The target is large ribosomal subunit protein eL18 from Dictyostelium discoideum.

Target sequence: MAIDKSKRFLRKTGRKTLVSQNPYHALLVKLYRFLARRTNSKFNKVVLKRLLQTKTNRPPVSISRIANLMKDRKSGKIAVCVGTVVDDERLLDCPKLTVCALRFTETARSRIVKAGGKALSFDQFALVRPRGNNTFLIKGVTKAREVYKHFGRAPGLPGSHARPYVRSEGIKFQRSKTRNP

Starting binder sequence: GKNWQIFYVKESKDNISVAYYYRDEDGGLGFALFILSGEGENILLLSEKDLEEEAEKRLSDFKKISKKEALKKLDKGLDLLEEVIEEELEND

All structures and binding effects described here are computed predictions, and none has been measured.

The first design carries Y20F, on strand 2 of the binder. Y20 lies against target P23 and Y24 and hydrogen-bonds to target N22 and the backbone of Y24. Predicted binding is stronger, and this design becomes the current lead. F20 gives up the hydrogen bonds but packs against N22, P23 and Y24, while binder A32 replaces binder F34 against target Y24. The ring seems to be what this patch needs, and the hydroxyl may not repay the cost of shedding its water.

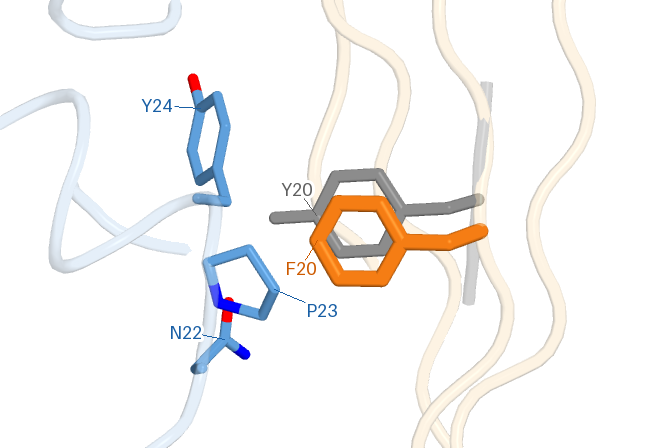
Y20F beside target N22, P23 and Y24, with the old side chain in gray, the new one in orange and target residues in blue. Each close-up shows one of several predicted models, with close polar atoms joined by dashes; the text follows the consensus of the predictions, so the two can differ.

Next comes K2D+N3Y+E88K. Binder K2 and N3, in the opening loop, have no lasting contact with the target, and E88 on helix 2 only grazes target P130. Predicted binding is about the same, so the current lead stays. D2 hydrogen-bonds to target Q21, Y3 brushes it, and K88 rests on target L127. The binder also shifts, taking its L71 off target P23 and its L78 off target L27. Gains at the rim may be cancelled by lost nonpolar packing.

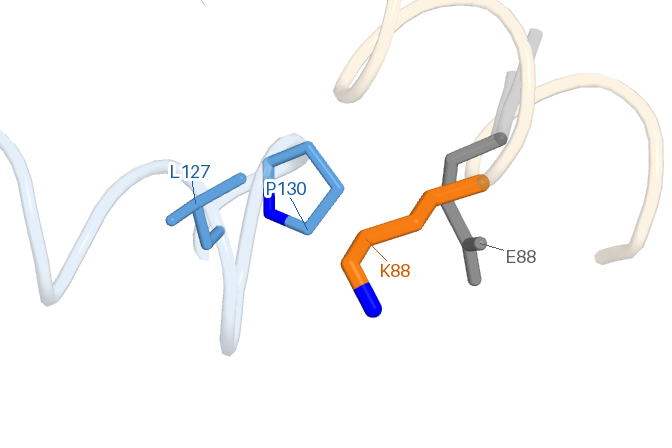
Binder edit E88K with target L127 and P130.

In Y22E+L44E+L74M, the old Y22 on strand 2 lightly touches target N22 and R103, L44 on strand 4 pairs backbone to backbone with target F104, and L74 on helix 2 sits on target L27. The calculation disfavors the design, and it is dropped. E22 hydrogen-bonds to N22 and M74 covers target P23 and L27, but E44, despite bonding to the backbone of target E106, lies close to that residue's negative charge. Repulsion is a plausible cause, though the edits are not separated and binder F20 also loses target Y24.

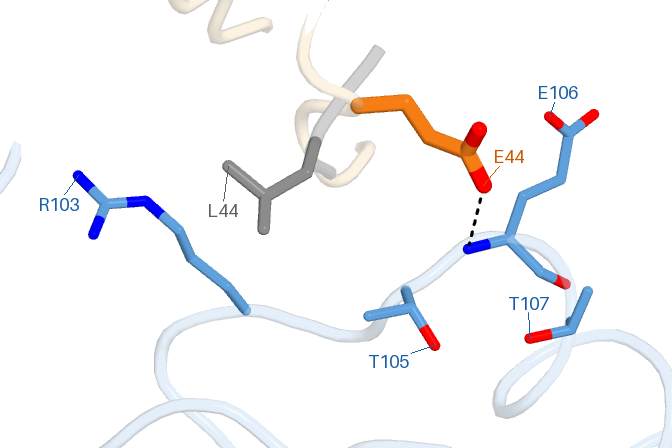
Binder edit L44E with target R103, T105, E106 and T107.

The design N42M+L78Q+I85W changes strand 4 and helix 2. Binder N42 packs against target Y24 and R103 and hydrogen-bonds to the backbone of L102 and F104. Binder L78 covers target L27, K30 and L31, and I85 meets target F34 and A126. This is a far poorer predicted binder, and the current lead stands. The model finds no reliable placement, so the new contacts cannot be read. Losing the asparagine's hydrogen bond, putting a polar amide among leucines and crowding position 85 could each contribute.

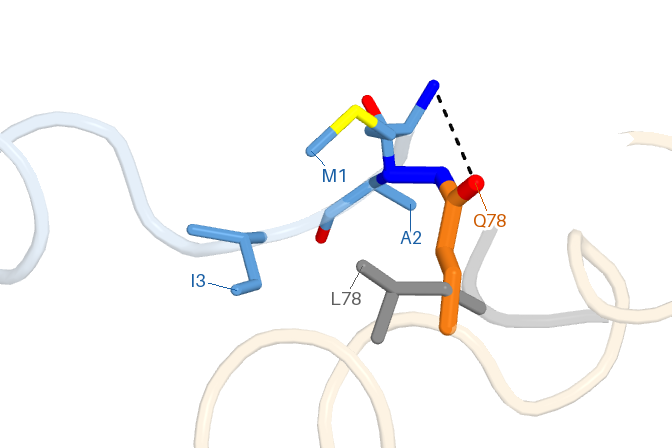
L78Q, with the old binder overlaid on the new pose and target M1, A2 and I3 drawn.

With G40S+I43Y+E82W+E86D, the binder's loop residue G40 starts out skimming target S121, and I43 on strand 4 skims target R103, F104 and R109. On helix 2, E82 leans on target F34 and E86 forms a salt bridge with target R38. The calculation shows no clear preference, and the edits are not kept. S40 hydrogen-bonds to target D123, Y43 meets target E106, W82 spreads over target F34, L35 and R38, and D86 retains the bridge. Binder I85 loses target F34, so the tryptophan may merely exchange one contact for another.

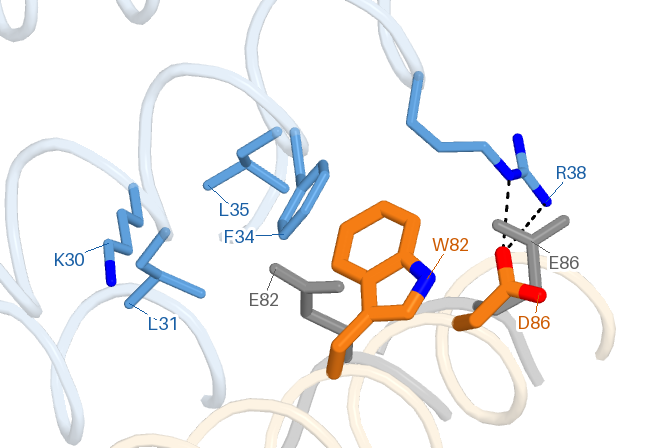
Binder edits E82W+E86D near target F34, L35 and R38.

The single edit L45F replaces a strand 4 leucine that has no consistent target contact. Predicted binding is weaker, leaving the current lead in place. F45 finds no partner either, and the binder shifts so that its A32, L71 and L74 come away from target Y24, P23 and L27, respectively. The cost appears to be indirect, as nothing at position 45 itself explains it.

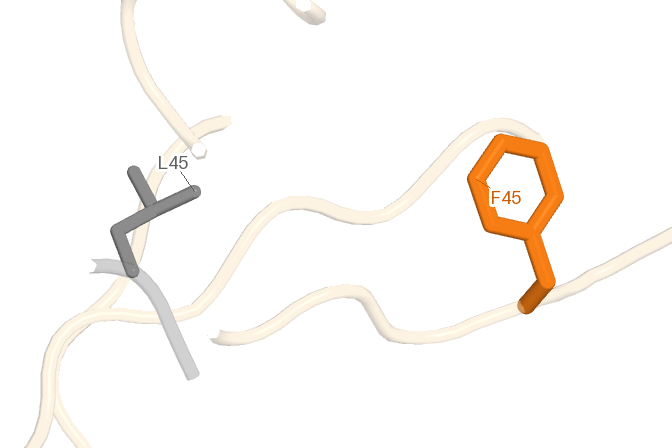
L45F, with the old binder overlaid on the new pose and no target residue near enough to draw.

Consider now Y22E+A32Y+I35S+V84K. Binder Y22 grazes target N22 and R103, A32 on strand 3 touches target Y24, loop residue I35 grazes target D123, and V84 on helix 2 packs against target L127. The calculation favors this design, which becomes the current lead with all four edits. Y32 lies against Y24 and R103 and hydrogen-bonds to R103, and E22 hydrogen-bonds to N22. S35 and K84 only just reach D123 and L127. Tyrosine plausibly fills space that alanine leaves open, although its share is not isolated. Y22E has now appeared in both a favored and a disfavored design, so its own value is uncertain.

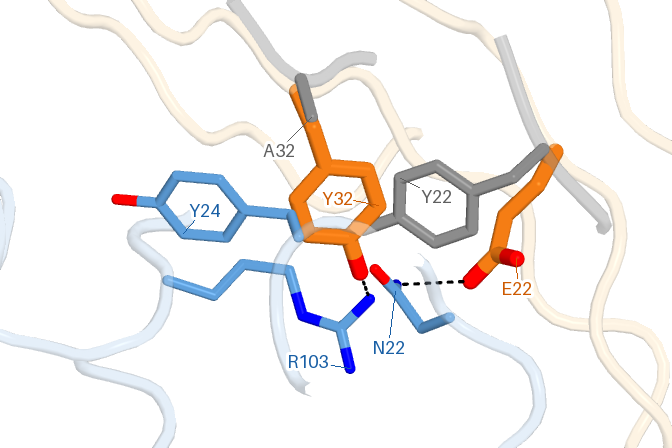
Binder edits A32Y+Y22E with target N22, Y24 and R103.

Y32R then changes only the tyrosine that spans target Y24 and R103 and bonds to the latter. The result is a poorer predicted binder, and Y32 stays. R32 reaches the same residues, but the hydrogen bond is gone and its positive charge sits beside that of R103. Binder F20 also loses target N22 and P23. A neutral aromatic ring probably suits this site because it can lie alongside an arginine without repelling it.

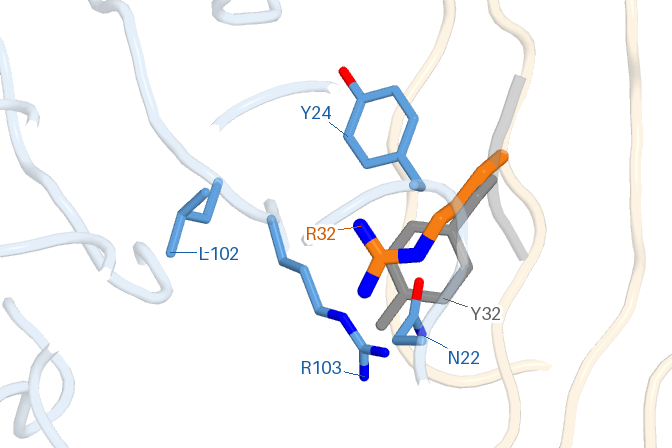
Binder edit Y32R with target N22, Y24, L102 and R103.

The next design is F34W+N42W+L44S+I85W. Binder F34, on strand 3, contacts target Y24, L27 and D123. Binder N42 bonds to Y24, L44 lies on target R103, and both pair with the backbone of target F104. I85 sits among target F34, L35, A126 and L127. Predicted binding is far weaker, and the design is set aside. W34 and W85 keep their predecessors' partners, and S44 hydrogen-bonds along target R103, F104 and E106. W42, however, leaves the backbone pairing and lies on target Y24, H25, L28 and L102, while binder Y32 loses R103. The bulky rings may force a poorer fit, though the plentiful contacts do not account for so large a drop.

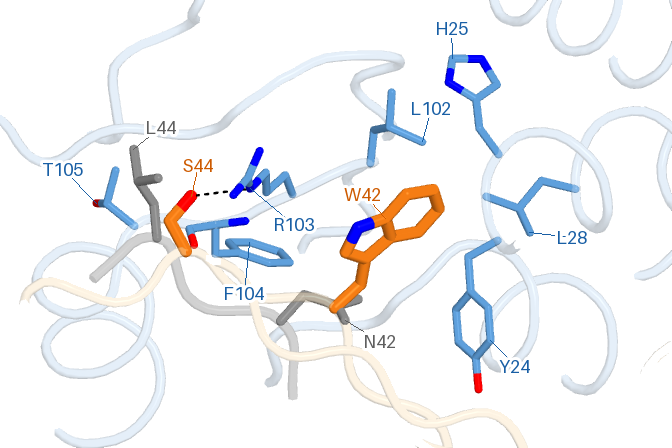
Binder edits N42W+L44S near target Y24, H25, L28, R103 and F104.

In G28E+G30S+L45F, the two strand 3 glycines have no regular target partner, and L45 just brushes target E106. Predicted binding is essentially unchanged, and so is the current lead. E28 and S30 remain unengaged, while F45 settles on target T84, R103 and T105. Elsewhere binder D26 loses its salt bridge to target K55, Y32 leaves target Y24, and binder F34 leaves target L27, which may offset the new packing.

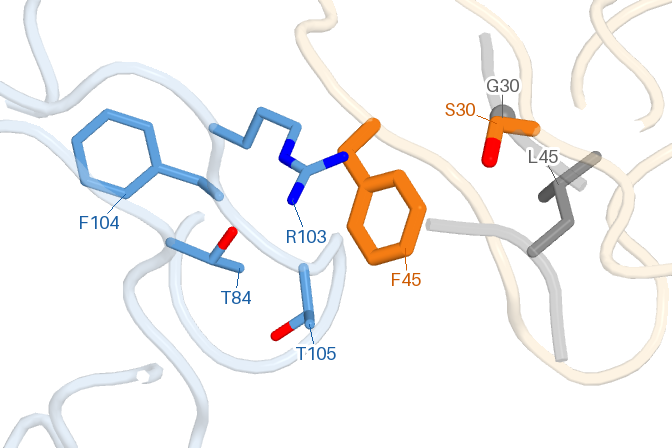
L45F+G30S, with the old binder overlaid on the new pose, near target T84, R103, F104 and T105.

K67L replaces a helix 2 lysine in glancing contact with target Q21. The calculation rates it level with the current lead, and it is not carried forward. L67 makes an equally faint contact with target P23. The position is probably too peripheral for a nonpolar side chain to bury much surface.

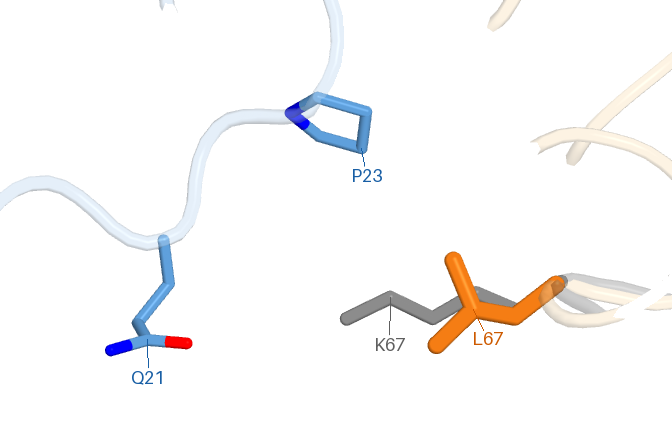
Binder edit K67L with target Q21 and P23.

Farther along helix 2, E82F alters the glutamate resting on target F34. It is neither a better nor a poorer predicted binder, so E82 remains. F82 contacts target L31 as well as F34, but binder I85 loses target A126 and L127. As with the earlier tryptophan, an aromatic ring here seems to gain contact at its neighbor's expense.

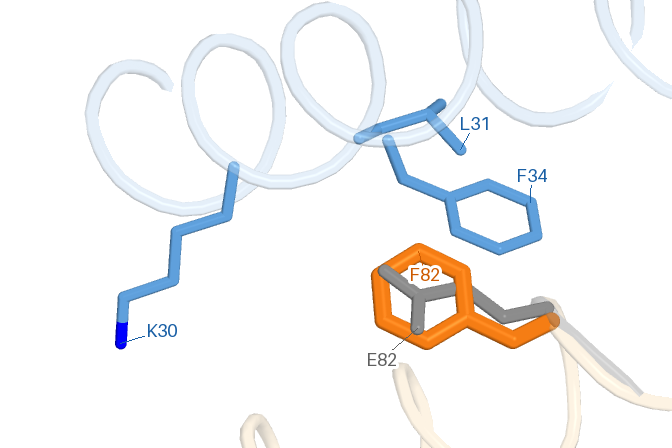
Binder edit E82F with target K30, L31 and F34.

E22M exchanges the strand 2 glutamate that hydrogen-bonds to target N22. Predicted binding holds about steady, and the current lead is retained. M22 packs against target N22 and P23, and binder W4 joins that patch, while binder F7 loses P23 and F20 loses N22. Packing and hydrogen bonding appear roughly interchangeable at this position.

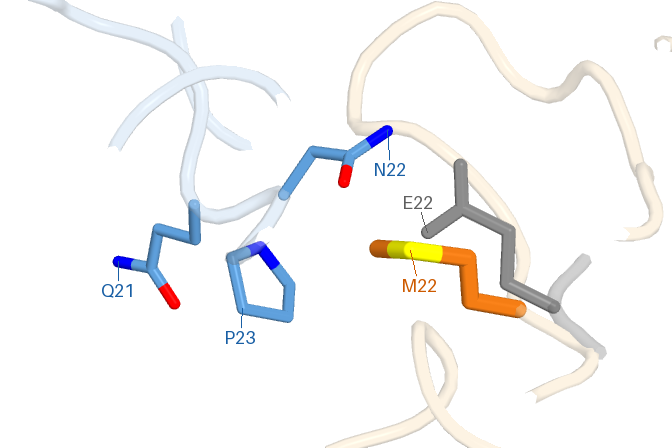
Binder edit E22M with target Q21, N22 and P23.

F20A+L74A+I85V involves the binder's ring on target N22, P23 and Y24, its leucine on target L27, and its isoleucine among target F34, L35, A126 and L127. The calculation strongly disfavors the design, and none of it is kept. A20 no longer holds any target residue, A74 still touches L27, and V85 keeps only F34 and A126. Binder Y32 and L44 also stop packing against target R103. Shorter side chains probably leave nonpolar surface poorly covered, but the loss cannot be divided among the edits.

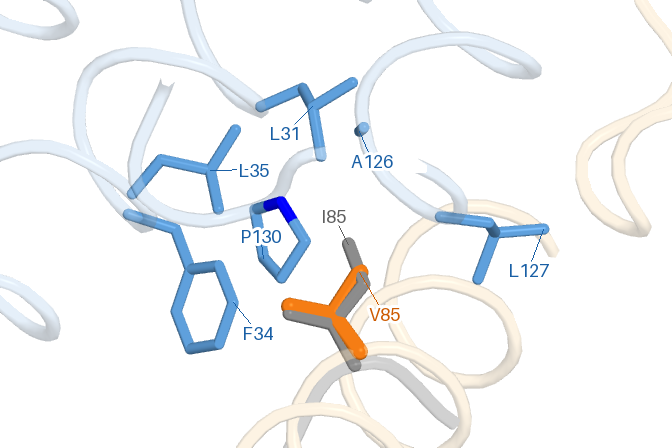
Binder edit I85V near target F34, L35, A126 and L127.

In G28E+L36P+L45F, neither G28 on strand 3 nor L36 in the following loop has a persistent target contact, and L45 grazes target E106. This is a better predicted binder and becomes the current lead, with all three edits. E28 forms salt bridges with target K55 and R103, P36 brushes target L127, and F45 packs against E106. Strand 4 also gains contacts, with binder N42 bonding to the backbone of target L102, I43 meeting target R109 and L44 meeting target T105.

An acid between two basic residues is a reasonable source of the gain. Yet G28E and L45F make no net difference alongside G30S, where E28 forms no bridge, and L45F alone is disfavored on an earlier lead. Proline may restrain the loop so that these contacts can form, or S30 may hinder them; the designs do not settle which.

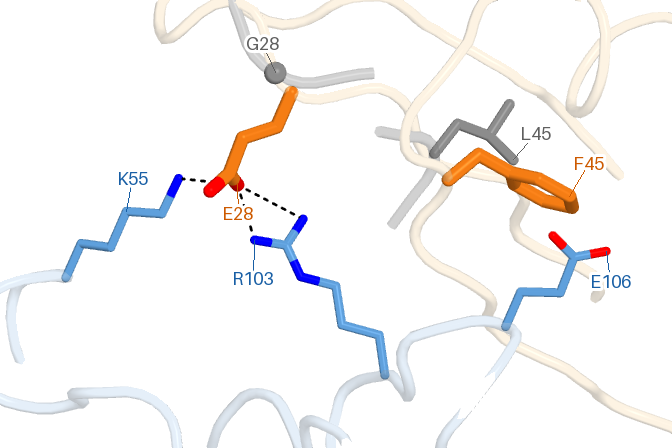
Binder edits G28E+L45F with target K55, R103 and E106.

Q5M+L44I+L74M starts from Q5 on strand 1, in light contact with target Q21, N22 and P23. Binder L44 lies on target R103 and T105 and pairs with the backbone of F104 and E106, and L74 covers target P23 and L27. Predicted binding is about equal, so the current lead stays. M5 rests on P23, I44 reproduces the leucine's contacts, and M74 adds target Y24 as binder L78 loses L27. Similar nonpolar side chains seem to be tolerated. With L74M harmless here and Y22E in the lead, L44E is the likeliest cause of the weaker prediction for Y22E+L44E+L74M.

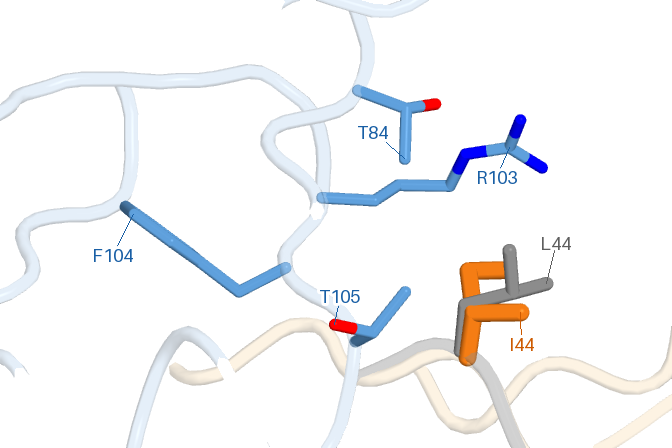
Binder edit L44I with target T84, R103, F104 and T105.

The best design overall is Y20F+Y22E+G28E+A32Y+I35S+L36P+L45F+V84K. It is a far better predicted binder than the start, and its interface is modelled with confidence.

Final binder sequence: GKNWQIFYVKESKDNISVAFYERDEDGELGFYLFSPSGEGENILFLSEKDLEEEAEKRLSDFKKISKKEALKKLDKGLDLLEEKIEEELEND

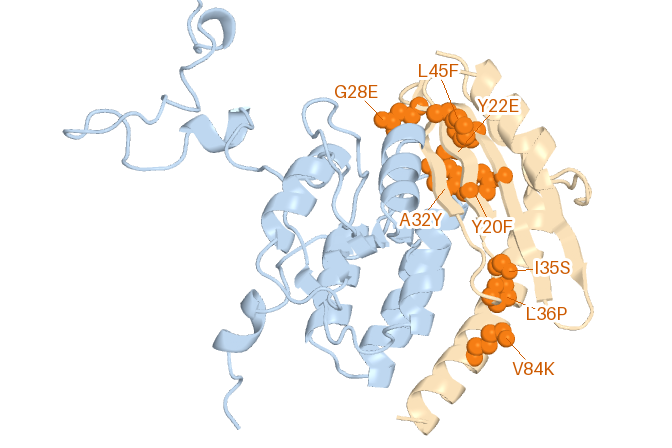
The whole final complex, with the target in pale blue, the binder in pale orange and side chains that differ from the start as orange spheres.

Against this target, the predictions favor aromatic binder residues at 20, 32 and 34, gathered around target Y24. Single edits support phenylalanine over tyrosine at 20 and tyrosine over arginine at 32. On helix 2, binder L71, L74, L78, L81 and I85 cover the target surface formed by P23, L27, L31, F34, L35, A126 and L127, where medium-sized nonpolar side chains appear to fit. Strand 4 pairs with the backbone of target F104 and E106, with asparagine at 42 and leucine or isoleucine at 44. Around these patches, binder acids meet target bases: D24, D26 and E28 at K55, E28 also at R103, E41 at R109, D75 at K30, E86 at R38 and D92 at R131.

The predictions argue against a positive charge at binder position 32 and probably a negative one at 44. Combined edits also caution against shrinking 20, 74 and 85 together, making 78 polar, or adding bulk at 34, 42 and 85, without singling out any one change. The nonpolar replacements tried at 22, 67 and 82 bring no predicted gain, so new contacts seem most useful when the central packing and the strand pairing stay in place.